A phenylalanine on a helix near the C-terminus of the target offers a broad aromatic face to a binder, with aliphatic and charged side chains around it. The target is NrdR, a bacterial transcriptional repressor, and the binder is a helical minibinder of 94 residues.

Target sequence: MKCPFCGSTKHEVVETRVAEEGRSLRRRRECPSCQKRFTTYERVDRLPIVVIKRKGTREVYDRNKAKGGLIKSSENTTITNEQIEQILDDLENDLRKLESTEVESKKIGDLLARKLKKLSKIAYIRFASVFRRFVDVEDFEKEIKKLL

Starting binder: SNADRKLMKIAKDNIRKMNKLGKKVQKLIKANKDKELAMDLFIEAAGHNRVLKVISRLIDEAGVGSKALKKLLKDAQDEFGGKYFVELEAWLAQ

In silico complex, binder last:
Amino acid sequence: MKCPFCGSTKHEVVETRVAEEGRSLRRRRECPSCQKRFTTYERVDRLPIVVIKRKGTREVYDRNKAKGGLIKSSENTTITNEQIEQILDDLENDLRKLESTEVESKKIGDLLARKLKKLSKIAYIRFASVFRRFVDVEDFEKEIKKLL
Amino acid sequence: SNADRKLMKIAKDNIRKMNKLGKKVQKLIKANKDKELAMDLFIEAAGHNRVLKVISRLIDEAGVGSKALKKLLKDAQDEFGGKYFVELEAWLAQ
Repeated sequence: MKCPFCGSTKHEVVETRVAEEGRSLRRRRECPSCQKRFTTYERVDRLPIVVIKRKGTREVYDRNKAKGGLIKSSENTTITNEQIEQILDDLENDLRKLESTEVESKKIGDLLARKLKKLSKIAYIRFASVFRRFVDVEDFEKEIKKLL
Repeated sequence: SNADRKLMKIAKDNIRKMNKLGKKVQKLIKANKDKELAMDLFIEAAGHNRVLKVISRLIDEAGVGSKALKKLLKDAQDEFGGKYFVELEAWLAQ
């Protein structure tokens, strides 16, 4: 890490404190080359979770996309927004425990369906009916358009 | 037309598969057994209903389709949502 004043790569830590309720370390550093002090924060680096789609394409996991599916499946049920947020928190914790940062979309769908099923069998049926693709809808739509 | 005949065949094939699965679900409901299996069978049947929904949307967007095809698709989708799903929902709520 370069000193922001002179570009030296050598600097000494003169003070360390726990910050952000234990989520980071605040360090006061001194550059031996220019004698100036600066502050750095150290946090756990969280790599993005990559979703591997059925056809092998890849996209970054998006909490809002997953949330949209849960909201739609939960219509006219007793499921609250707080319960939906908890399902997403639990999902993200499960995904972070995996050794890989790459996860098949089927696994995400199965995890969400399982968690949703504990709250409502009806919401589960709605979610699984859309998420589990027994026919590739996009390929099927393309073939039907050729007939038209 | 050829397009209408091919779409009719595809629709009828999916309706047959959907109804076969739906009847299995109804038997499980009547026997009051195997809610997990009933849900799995229903979810599979929903896949066939989704094919019917795609056909319905595409022929509507294109402004095509015989009256017979449109009626077949509508009746099957209404039966799925109004009979198979409603019966399963009522049973699962008990």

All structures and binding effects described here are computed, and none is measured. Substitutions are always in the binder, and each variant is made from and compared with the incumbent, the best design so far.

What does I43T do, given that Ile43 in the binder's second helix lies against the target's Tyr124, Ala128 and Phe134? It is predicted to be deleterious. Thr43 keeps only Ala128, and although binder Asp40 gains a salt bridge with target Arg132, this probably cannot repay the lost aromatic packing.

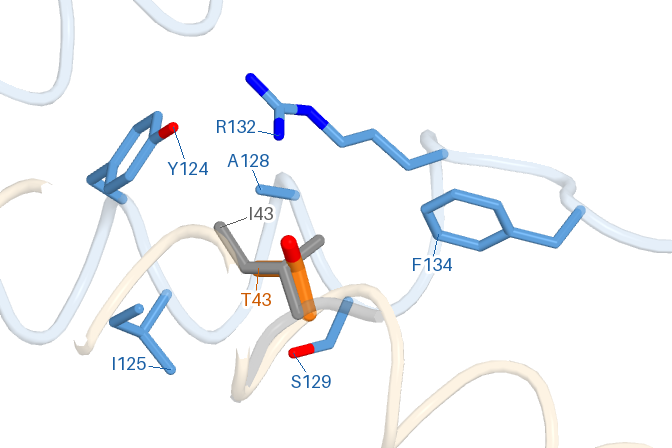
I43T near target Tyr124, Ala128 and Phe134, with the old side chain gray, the new one orange and target residues blue. Only one of the repeated predictions is pictured each time, with dashes for its possible hydrogen bonds; the discussion ignores those that don't recur across predictions.

Leu92, in the third helix, rests against target Lys121, so how does L92E fare? The variant is inferior by the score. Glu92 only grazes the lysine and forms no salt bridge. A lysine's stem is hydrocarbon, and covering it seems more useful here than offering an opposite charge.

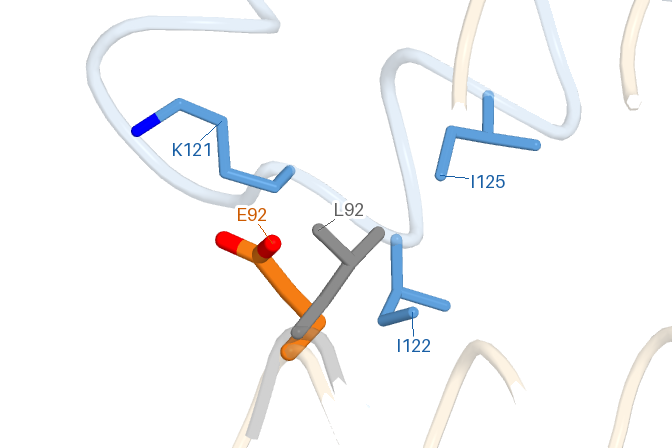
L92E with target Lys121, Ile122 and Ile125.

What follows from R50W, where the second helix's Arg50 leans on target Val137? It is expected to hurt badly. The binder can no longer be placed reliably, so there are no new contacts to read. Tryptophan's rigid double ring may simply be too large.

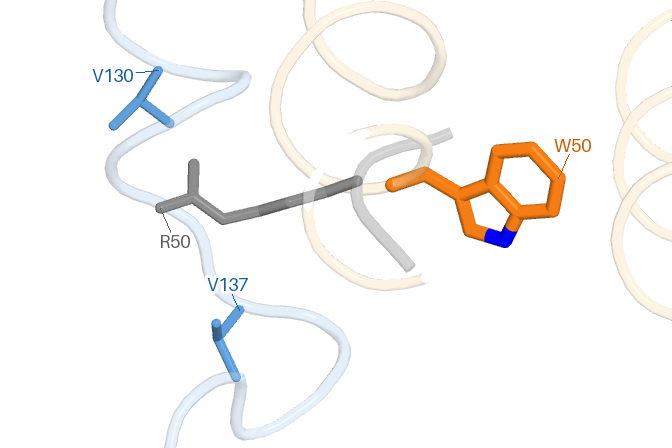
R50W, laid onto the incumbent's pose, with target Val130 and Val137.

How does A46G+E89D compare, when Ala46 in the second helix meets target Ser129 and Glu89 in the third meets Ile122? Binding is predicted to be far worse, and no dependable arrangement emerges. Glycine can loosen a helix and aspartate shortens the reach, but either or both could be responsible.

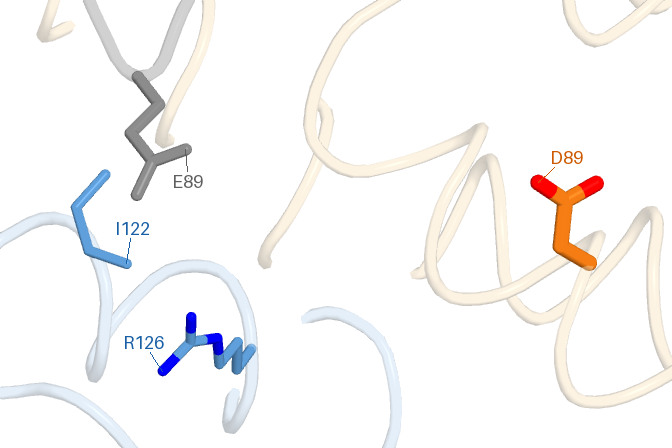
The E89D substitution, laid onto the incumbent's pose, with target Ile122 and Arg126.

What about R50F+L58H, which changes the arginine on target Val137 and the second-helix leucine on Glu141, Ile144 and Lys145? The pair is predicted to be neutral. Phe50 touches Val137 and Arg133, and His58 keeps the leucine's partners. Unless the substitutions offset each other, position 50 accepts a smaller ring, suggesting that tryptophan's trouble is size or shape.

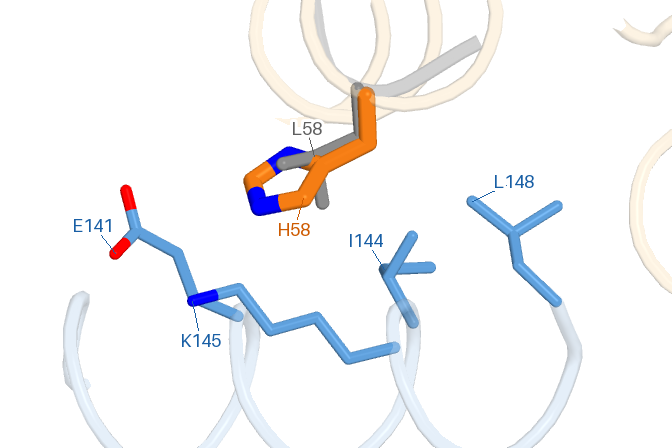
The L58H substitution with target Glu141, Ile144 and Lys145.

Second-helix Met39 spans the target's Lys121, Tyr124 and Ile125, so what happens when it and Leu58 change in M39E+L58M? The variant is predicted to bind worse. Glu39 forms salt bridges with Lys117 and Lys121 but leaves Tyr124, while binder Glu36 loses its own bridge to Lys117. Met58 retains the leucine's contacts, which casts suspicion on Glu39 without isolating it.

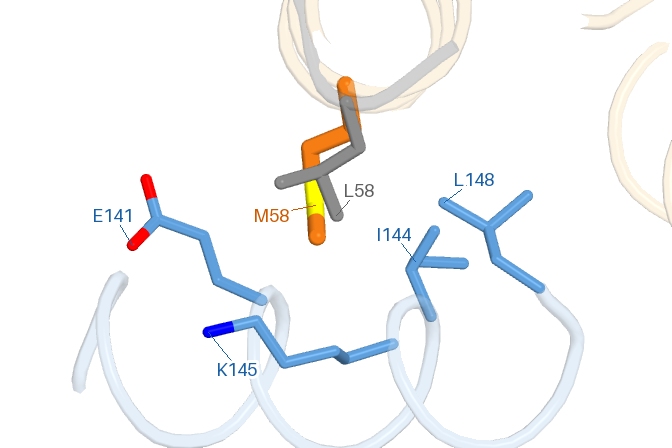
The L58M substitution with target Glu141, Ile144 and Lys145.

Val51 in the second helix contacts target Val135 and Phe140, the aromatic residue introduced above; what is the effect of V51K? It is predicted to be beneficial and becomes the incumbent. Lys51 keeps Phe140 and gives up Val135, binder Ile10 and Ile55 now reach target Ile144, and Leu58 leaves Glu141. The lysine's stem may cover the ring while letting neighboring side chains settle more closely.

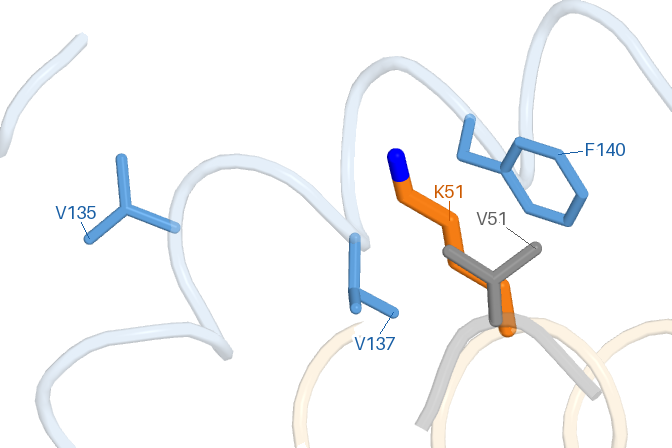
V51K with target Val135, Val137 and Phe140.

Does A76G matter, at a third-helix alanine with no lasting contact with the target? It is predicted to be neutral and is not kept. Gly76 also stays clear of the target, though binder Leu58 regains Glu141. Distance from the interface probably explains the tolerance.

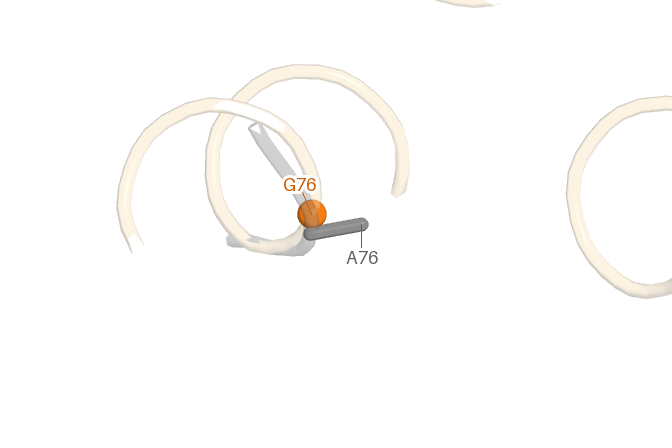
A76G, with no target residue close enough to be drawn.

In the third helix, Leu88 touches target Ile125, while Glu89 touches Ile122 and now forms a salt bridge with Arg126, so where does L88I+E89Y stand? It is about level by the score, and the incumbent stays. Ile88 only brushes Ile125, which binder Leu92 picks up. Tyr89 keeps Ile122 without the bridge, so nonpolar contact may be making up for the lost charge pair.

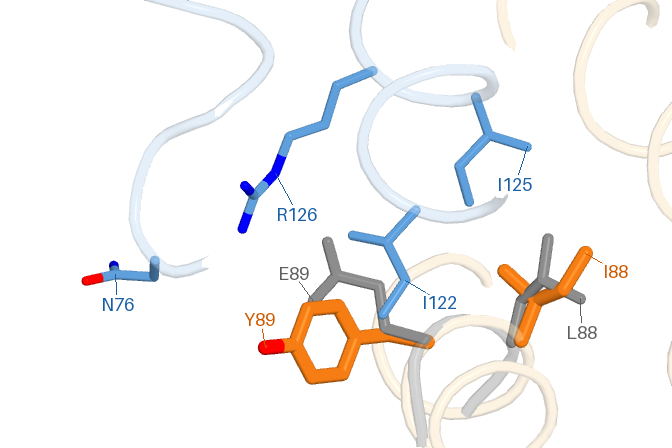
L88I+E89Y with target Ile122, Ile125 and Arg126.

What comes of N14L, where Asn14 in the first helix just skims target Phe140? It is expected neither to help nor to hurt, and is set aside. Leu14 does settle on the ring, but binder Phe85 loses Ile125 and Arg126. The added contact evidently brings no net predicted gain.

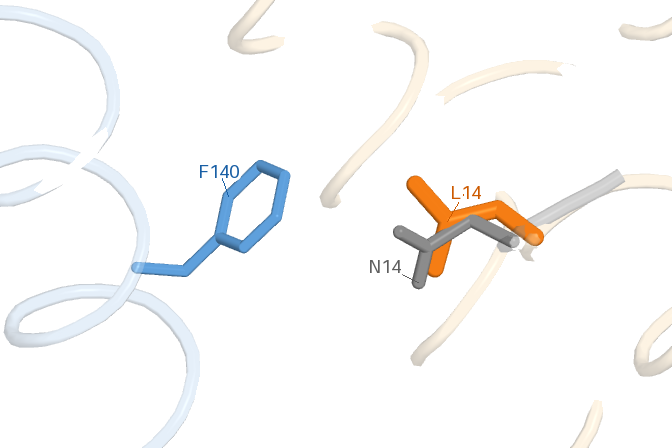
N14L with target Phe140.

How does K51N+E89Q perform, replacing the lysine on target Phe140 and the glutamate on Ile122 and Arg126? It is predicted to be deleterious. Asn51 still meets Phe140 and Gln89 still meets Ile122, but the salt bridge disappears. The shorter side chain at 51, the missing charge at 89, or both could account for this.

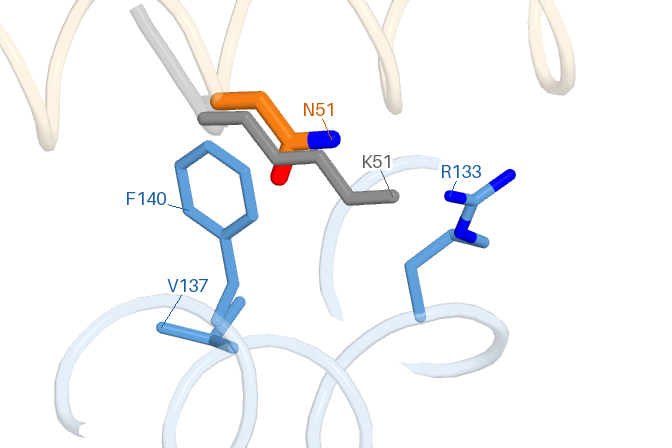
The K51N substitution with target Arg133, Val137 and Phe140.

What does A76G+F85Q do, pairing the remote alanine with third-helix Phe85, which lies on target Ile125 and Arg126? The variant is superior by the score, and both substitutions pass into the new incumbent. Gln85 keeps only a faint touch on Arg126, binder Leu92 gains Ile125, and binder Lys35 is no longer near the like charge of Lys121. Since A76G alone is neutral, F85Q is the likelier contributor, perhaps because removing the ring lets the helix reseat, though it may need the glycine.

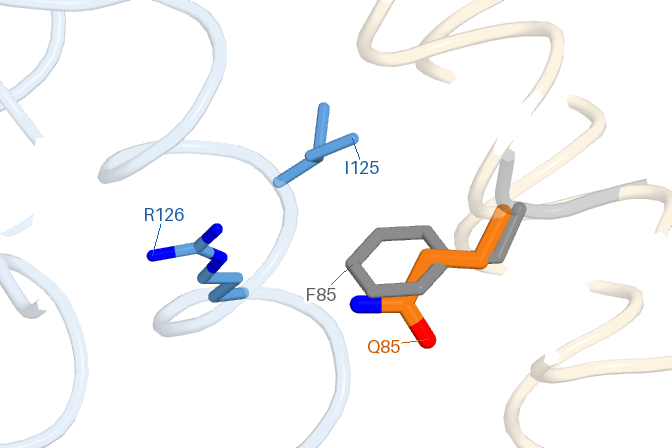
The F85Q substitution with target Ile125 and Arg126.

And E89D by itself, with Glu89 still touching target Ile122 and paired with Arg126? It is expected to hurt. Asp89 keeps Ile122 but loses the bridge. One methylene shorter, it probably falls short of the arginine while offering none of tyrosine's compensating surface.

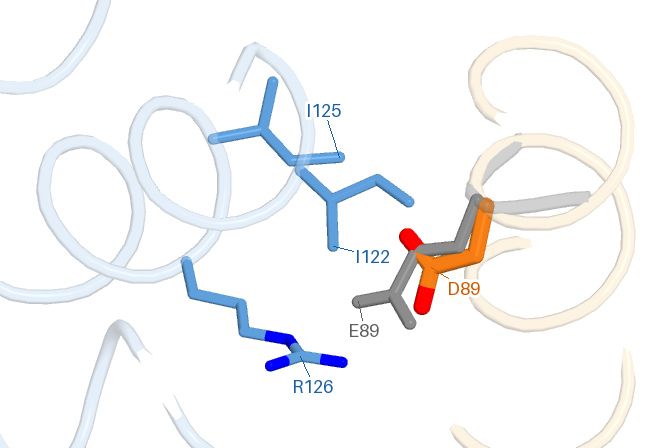
E89D with target Ile122, Ile125 and Arg126.

What is the result of N14L+I15V, at the asparagine skimming target Phe140 and its first-helix neighbor, which has no regular target partner? Predicted binding is essentially unchanged, and neither is adopted. Leu14 again reaches Phe140, Val15 stays out of the interface, and binder Leu58 loses Glu141. More coverage of the ring from this side seems unnecessary.

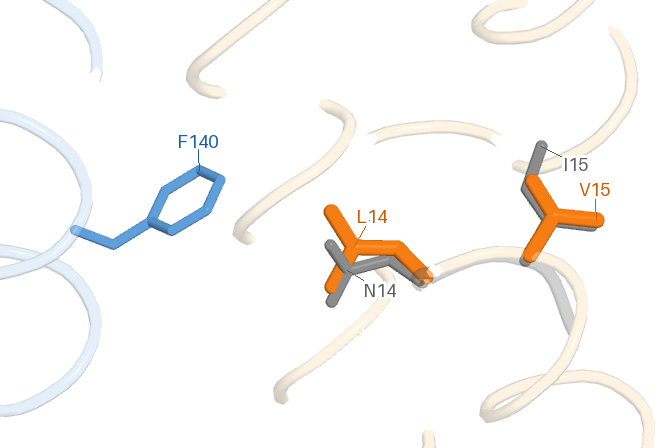
N14L+I15V with target Phe140.

Leu92 now nestles among the target's Lys121, Ile122 and Ile125, so what does L92Y bring? The variant is predicted to bind far worse. Tyr92 keeps Lys121 and Ile125 but loses Ile122, and binder Ile43 comes off Tyr124. A long, flat ring may pry the helices apart where a compact aliphatic group fits.

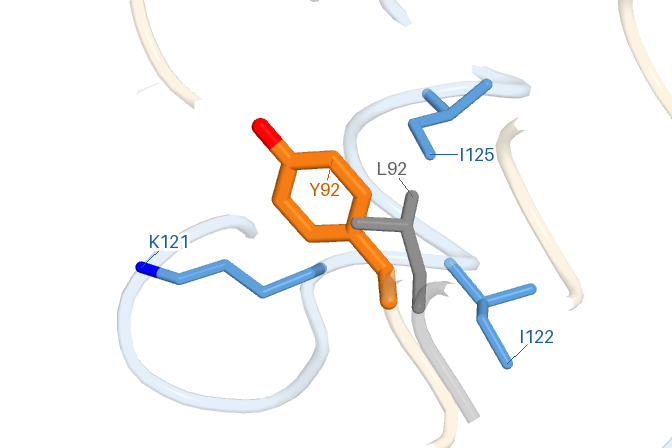
L92Y with target Lys121, Ile122 and Ile125.

How does E44S+I59R turn out, given that these second-helix residues make only glancing contact, Glu44 with target Arg133 and Ile59 with Leu148? It is predicted to be strongly deleterious, leaving the binder's placement uncertain. Such faint contacts do not explain the result. Either substitution might disturb the binder's own fold.

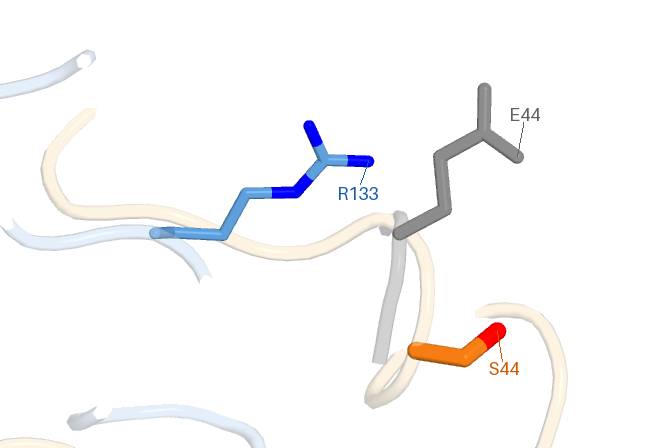
The E44S substitution, laid onto the incumbent's pose, with target Arg133.

What happens with M39R, at the methionine lying across target Lys121, Tyr124 and Ile125? It is far inferior by the score. Arg39 keeps Tyr124 and Ile125 but loses Lys121 and brings its positive charge close to Lys117. Repulsion is a likely cause, and since the glutamate variant also falls behind, an uncharged side chain seems to suit this spot.

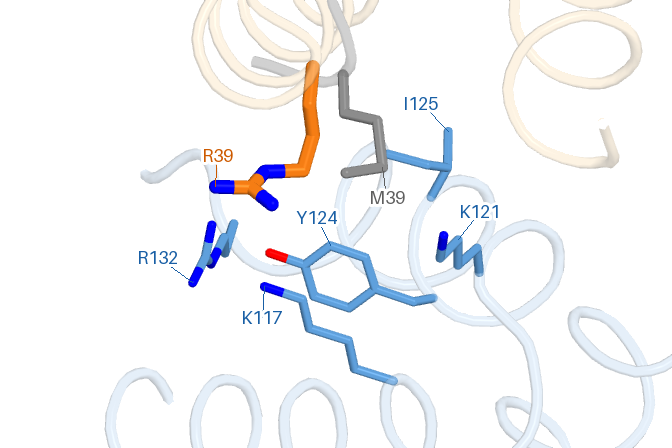
M39R with target Lys117, Lys121, Tyr124 and Ile125.

The best design overall is therefore V51K+A76G+F85Q, which has a confidently modelled interface and is predicted to bind far better than the start.

Final binder: SNADRKLMKIAKDNIRKMNKLGKKVQKLIKANKDKELAMDLFIEAAGHNRKLKVISRLIDEAGVGSKALKKLLKDGQDEFGGKYQVELEAWLAQ

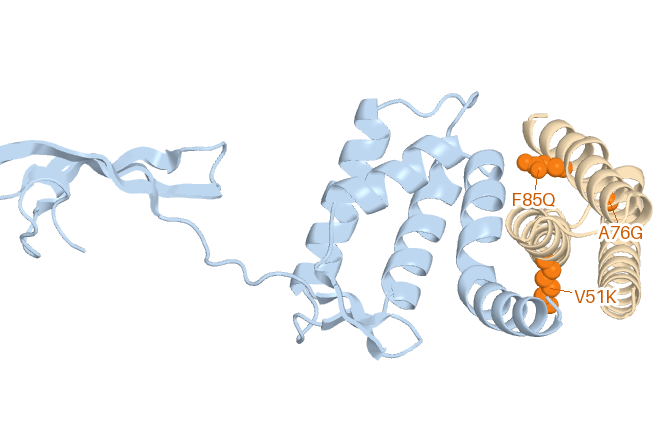
The final complex, with the target pale blue, the binder pale orange and side chains that differ from the start as orange spheres.

The predictions favor a binder that covers two largely nonpolar patches on NrdR. On the patch around target Tyr124 and Ile125, they favor flexible, uncharged Met39, hydrophobic Ile43 and compact Leu92, with Phe42 and Leu88 also contributing contacts. Glutamine is preferred to phenylalanine at binder position 85, at least alongside Gly76. On the patch around target Phe140 and Ile144, the binder's Leu7, Ile10, Val54, Ile55 and Leu58 supply aliphatic surface, and long-stemmed lysine is preferred at 51. Binder positions 14 and 58 appear more forgiving.

Salt bridges border these patches, joining binder Glu36, Arg57 and Glu89 to target Lys117, Glu141 and Arg126 respectively, and at 89 glutamate's reach is favored over aspartate's. The predictions argue against charge at binder positions 39 and 92, especially a positive one near the target's lysines, against threonine at 43, and against oversized rings at 50 and 92. They also advise caution with A46G, E44S and I59R, each seen only in a pair that loses a reliable fit.